Client: The target is a bacterial PIN domain-containing protein: MQRSVYLDSTIPSYLFDERTGIQTYVEVTKKWWEEERQHFDIWLSEATIAELSQGNYPNKDQIITCVSNIQILPPDDQIANIVQVYLENYLMPRGLTGDALHLAYASYYKIDFLLTWNCNHLANANKKQHIRIINTRMNLFTPEIVTPLELFTEIHDDY

The starting minibinder is: MKIEDLPLKQQFRVIGKVQKEHPELINAAMEYLELLVSGKAKDIKDLTPKQREAYELGQKAVDAMQ

Consultant: Every structure and every effect on binding here comes from computation, with nothing measured.

Client: What happens with serine in place of the binder's Lys9 and methionine in place of Leu33?

Consultant: The mutant ranks worse than the starting design, which stays the baseline. Lys9 forms salt bridges with the target's Glu35 and Glu36, which short, neutral serine loses. Met33 still touches target Thr24, and the binder shifts. The lost charge pairing is a plausible cause, though neither swap is tested alone.

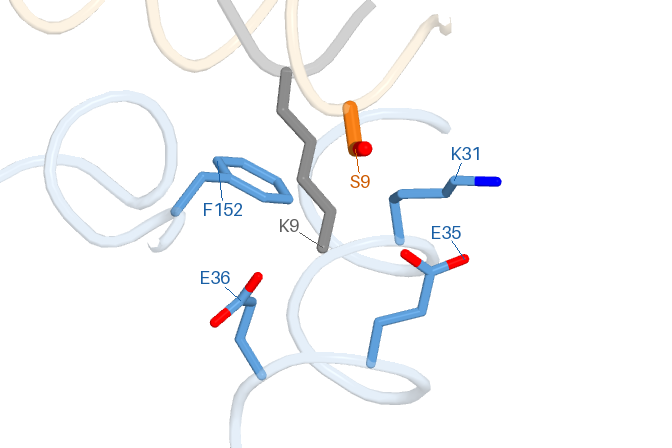
Serine in place of Lys9 near target Lys31, Glu35, Glu36 and Phe152, with the old side chain gray, the new one orange and target residues blue. Only one of the repeated predictions is pictured each time, with dashes for its possible hydrogen bonds; the text follows the consensus of the predictions, so the two can differ.

Client: And methionine in place of Phe12, with glutamine in place of Arg13?

Consultant: That ranks far worse. In the binder's first helix, Phe12 nestles among the target's Val28, Lys31, Leu149 and Phe152, while Arg13 leans on Phe152. The mutant has no reliable placement, perhaps because this largely greasy patch loses both neighbours together.

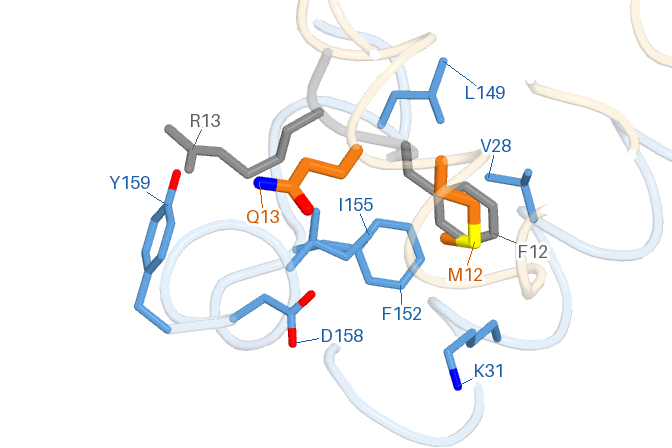
Methionine in place of Phe12 and glutamine in place of Arg13, near target Val28, Lys31, Leu149 and Phe152.

Client: What about arginine in place of Glu34?

Consultant: By the model, binding becomes far less likely. Glu34, in the second helix, only grazes target Thr24, yet reversing its charge leaves no dependable complex. So faint a contact doesn't explain the drop.

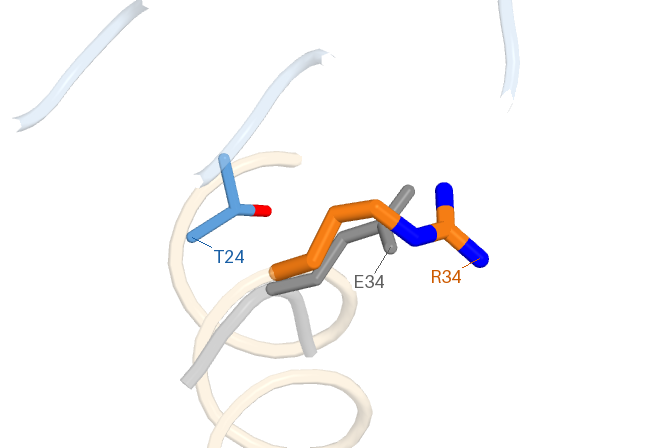
Arginine in place of Glu34, overlaid on the baseline pose near target Thr24.

Client: Suppose we put methionine in place of Phe12 and isoleucine in place of Arg13?

Consultant: It ranks worse. Met12 keeps the ring's target partners and adds Glu27, but Ile13 hardly reaches Phe152. The binder shifts, and its Leu8 and Lys9 lose contact with target Lys31 and Phe152, respectively. A flexible chain may fill the patch less well than a ring, though either swap could be responsible.

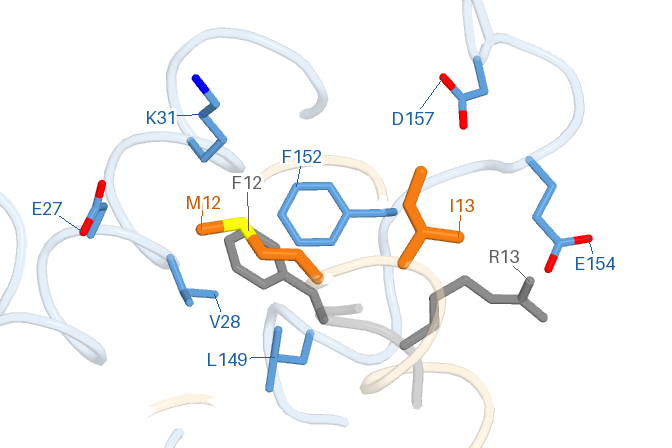
Methionine in place of Phe12 and isoleucine in place of Arg13, near target Glu27, Val28, Lys31, Leu149 and Phe152.

Client: How does phenylalanine in place of Gln19 fare?

Consultant: Worse than the baseline in the ranking. Gln19 just brushes target Leu149, whereas the ring lies against Tyr25, Trp117, Cys119, Thr147 and Leu149. That looks like a good hydrophobic match, so the contacts don't account for the result.

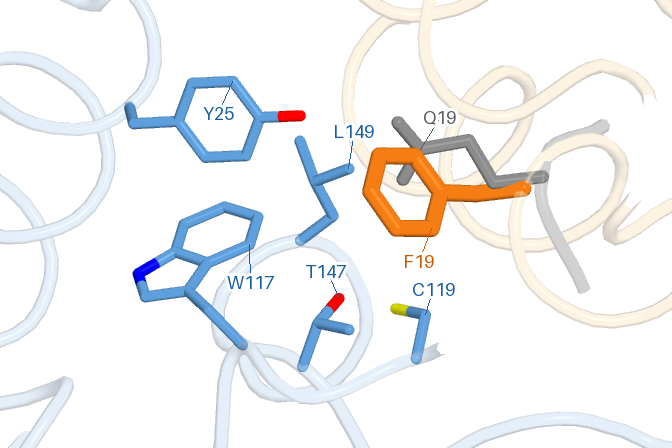
Phenylalanine in place of Gln19, among target Tyr25, Trp117, Cys119, Thr147 and Leu149.

Client: Asparagine in place of Arg13, with tryptophan in place of Asn27?

Consultant: This mutant ranks far worse. Arg13 rests against target Phe152 and Asn27 skims Tyr25; after the swaps, the model cannot place the binder with confidence. Asparagine may be too short or tryptophan too bulky.

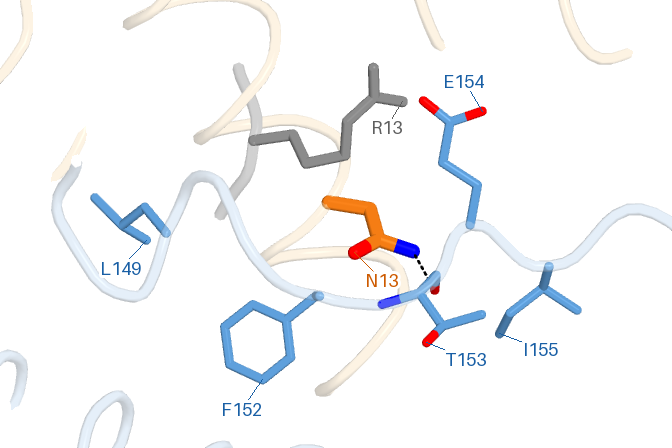
Asparagine in place of Arg13, near target Leu149, Phe152 and Glu154.

Client: What of glutamine in place of Ile26 and isoleucine in place of Leu35?

Consultant: The pair ranks better and becomes the baseline. Gln26 touches target Cys119 as isoleucine does, and position 35 stays off the interface. Binder Phe12, Pro23 and Leu33 gain contacts with target Glu27, Ala125 and Leu149, respectively. Binder Lys20 also escapes the like charge of target Lys128, but that happens in lower-ranking mutants too. Neither swap can take sole credit.

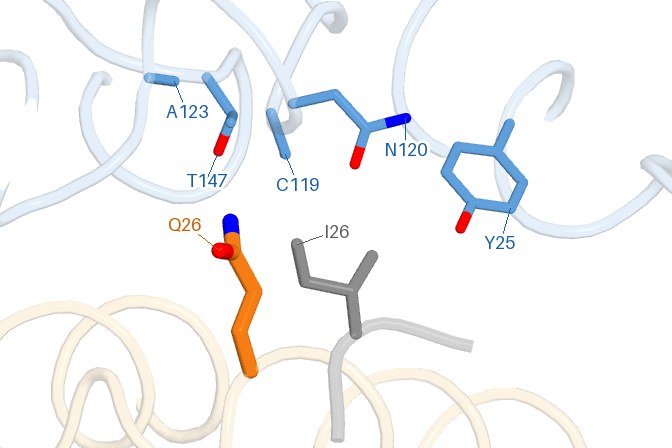
Glutamine in place of Ile26, near target Tyr25, Cys119, Asn120 and Ala123.

Client: And glutamine in place of Leu33?

Consultant: The model finds it far less likely to bind. Leu33 sits against the target's Thr24 and Leu149, and glutamine yields no trustworthy arrangement. As this swap comes alone, it suggests that leucine's branched, nonpolar shape suits the spot.

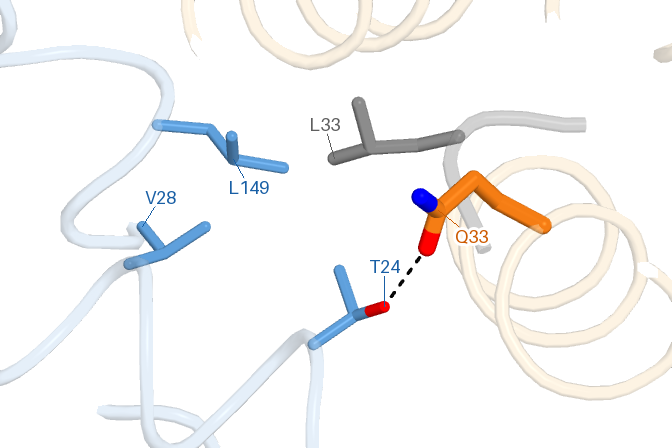
Glutamine in place of Leu33, near target Thr24, Val28 and Leu149.

Client: What do glutamine in place of Glu31 and histidine in place of Tyr32 do?

Consultant: They rank better, and both carry forward. Neither position touches the target steadily, before or after, so the effect is presumably indirect. The binder shifts: its Ile15 meets target Leu149, and its Lys20 hydrogen-bonds to the backbone of target Ala125 and Ile145. Those gains may outweigh what goes, including Lys9's salt bridge to target Glu35 and Arg13's contact with target Phe152.

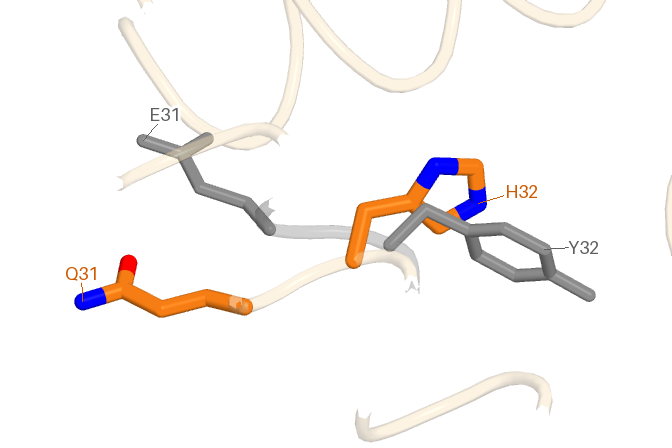
Glutamine in place of Glu31 and histidine in place of Tyr32, with no target residue close enough to draw.

Client: How about leucine in place of Arg13 and methionine in place of Leu33?

Consultant: The ranking is far worse. In this baseline, Arg13 forms a salt bridge with target Glu154, which leucine cannot make, and Leu33 touches target Thr24. No convincing complex emerges, and the blame could lie with either swap.

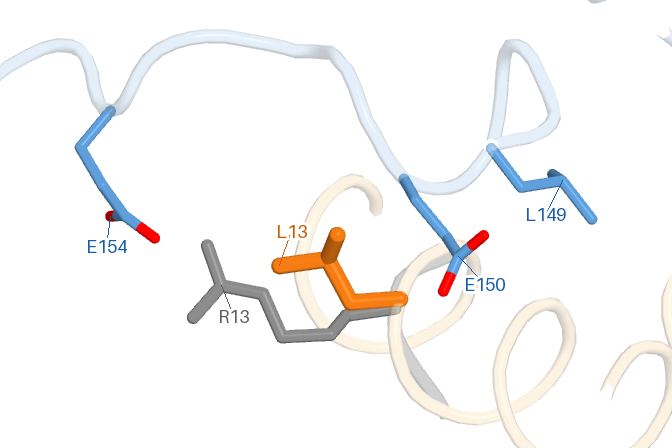
Leucine in place of Arg13, overlaid on the baseline pose near target Leu149, Glu150 and Glu154.

Client: Asparagine in place of both Asp5 and Gln10?

Consultant: Binding is far less likely, by the model. Neither original residue has a lasting target contact. Asn5, in a loop, has none either, while Asn10 reaches target Ile155, and binder Gln26 gains a hydrogen bond to target Ala123's backbone. However, binder Ile15 leaves target Leu149 and Lys20 loses its bonds to the target backbone, which may matter more.

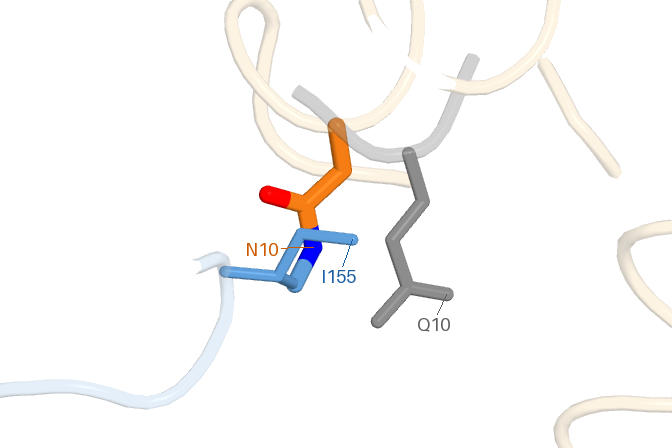
Asparagine in place of Gln10, beside target Ile155.

Client: What about aspartate in place of Ala28 and arginine in place of Leu33?

Consultant: This one ranks far worse. Position 28 stays clear of the target. Arg33 trades leucine's nonpolar contact for a hydrogen bond to target Thr24 and a salt bridge with Glu27. But the binder moves, losing Lys20's backbone bonds and Pro23's contact with target Cys119. The new polar links apparently don't compensate, and aspartate may also weaken the helix.

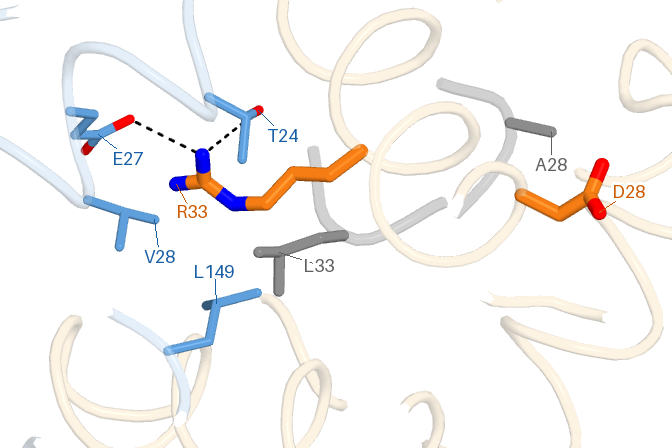
Arginine in place of Leu33 and aspartate in place of Ala28, with target Thr24, Glu27, Val28 and Leu149.

Client: And aspartate in place of Asn27, with phenylalanine in place of Met30?

Consultant: It ranks worse. Asp27 drops asparagine's hydrogen bond to target Tyr25. Phe30 keeps methionine's contacts with target Thr24, Tyr25 and Trp117 and adds Leu149. The binder repositions, regaining Lys9's bridge to target Glu35 but giving up Ile15's contact and Lys20's backbone bonds. The lost hydrogen bonds may be the cost, whichever swap drives the move.

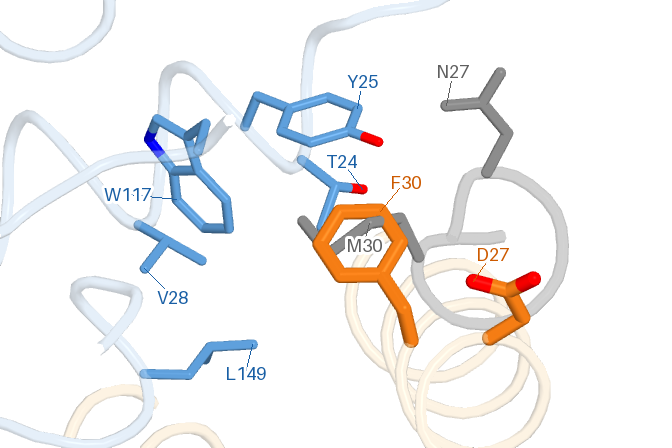
Phenylalanine in place of Met30 and aspartate in place of Asn27, near target Thr24, Tyr25, Trp117 and Leu149.

Client: What does tyrosine in place of Phe12 give?

Consultant: A mutant that ranks better, and a new baseline. Tyrosine keeps the same target partners: Val28, Lys31, Leu149 and Phe152. The ring presumably preserves the fit, but no new contact explains why the hydroxyl helps.

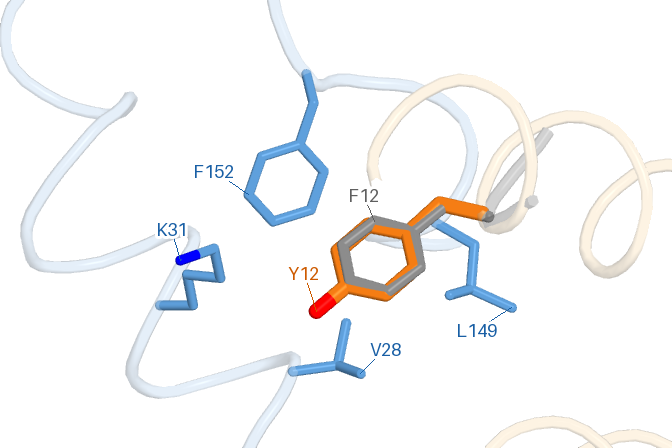
Tyrosine in place of Phe12, among target Val28, Lys31, Leu149 and Phe152.

Client: Methionine in place of Gln10, with arginine in place of Tyr12?

Consultant: That is far less likely to bind, according to the model, which settles on no firm placement. Gln10 scarcely touches target Glu154, whereas Tyr12 fills the greasy patch. Replacing the ring with a positive charge beside target Lys31 seems the likelier cause, though the swaps aren't separated.

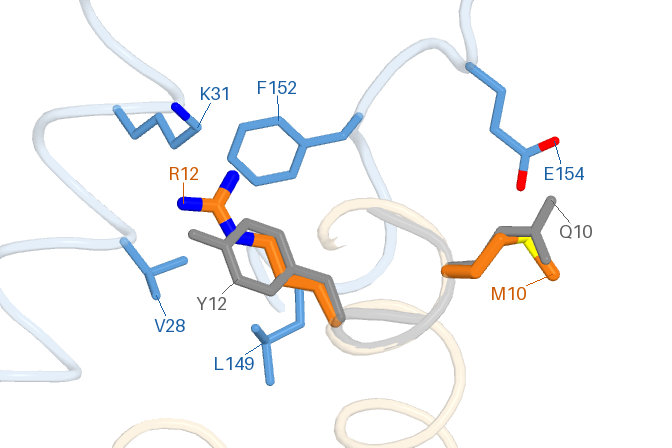
Arginine in place of Tyr12 and methionine in place of Gln10, overlaid on the baseline pose near target Val28, Lys31, Leu149, Phe152 and Glu154.

Client: And phenylalanine in place of Gly39?

Consultant: It ranks worse, so the baseline stands. Neither residue engages the target from this loop, so contacts offer no explanation. The loop may need glycine's backbone freedom.

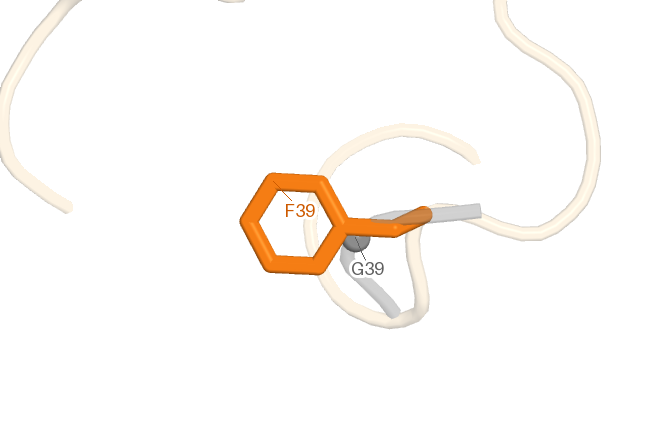
Phenylalanine in place of Gly39, with no target residue near enough to show.

Client: Which design comes out best overall?

Consultant: The one carrying Tyr12, Gln26, Gln31, His32 and Ile35. It ranks far better than the start and has a confidently predicted interface.

Its sequence is: MKIEDLPLKQQYRVIGKVQKEHPELQNAAMQHLEILVSGKAKDIKDLTPKQREAYELGQKAVDAMQ

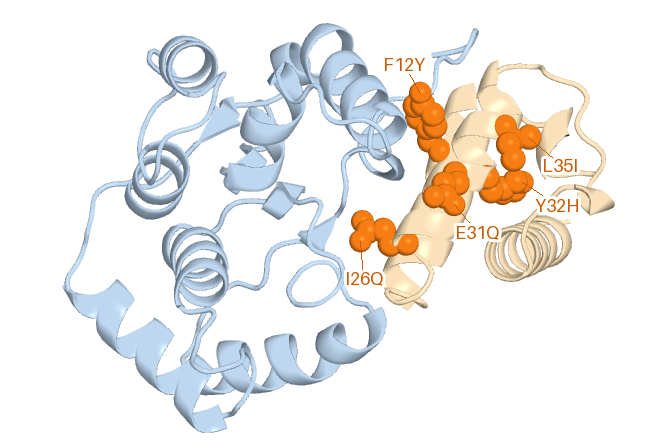
The whole final complex, with the target pale blue, the binder pale orange and side chains that differ from the start as orange spheres.

Client: So what does this target want from a binder?

Consultant: In the first helix, the predictions favor an aromatic ring at position 12, tyrosine over phenylalanine, against the target's Val28, Lys31, Leu149 and Phe152, with nonpolar Ile15 also meeting Leu149. Positive side chains suit the nearby acids: Lys9 pairs with target Glu35 and Glu36, and Lys20 pairs with Glu150 while bonding to the backbone of Ala125 and Ile145. Arg13 seems worth keeping, though it is never swapped alone.

Further along, they favor Pro23 against target Cys119, and polar Gln26 and Asn27 hydrogen-bonding to Trp117's backbone and to Tyr25, respectively. Nonpolar Met30 covers target Thr24, Tyr25 and Trp117, and Leu33 adjoins Thr24.

They argue against losing the ring at 12, replacing Leu33, putting phenylalanine at 19 or 39, and putting arginine at 34. Extra contacts alone don't ensure a better ranking, especially when Lys20's bonds to the target backbone are lost.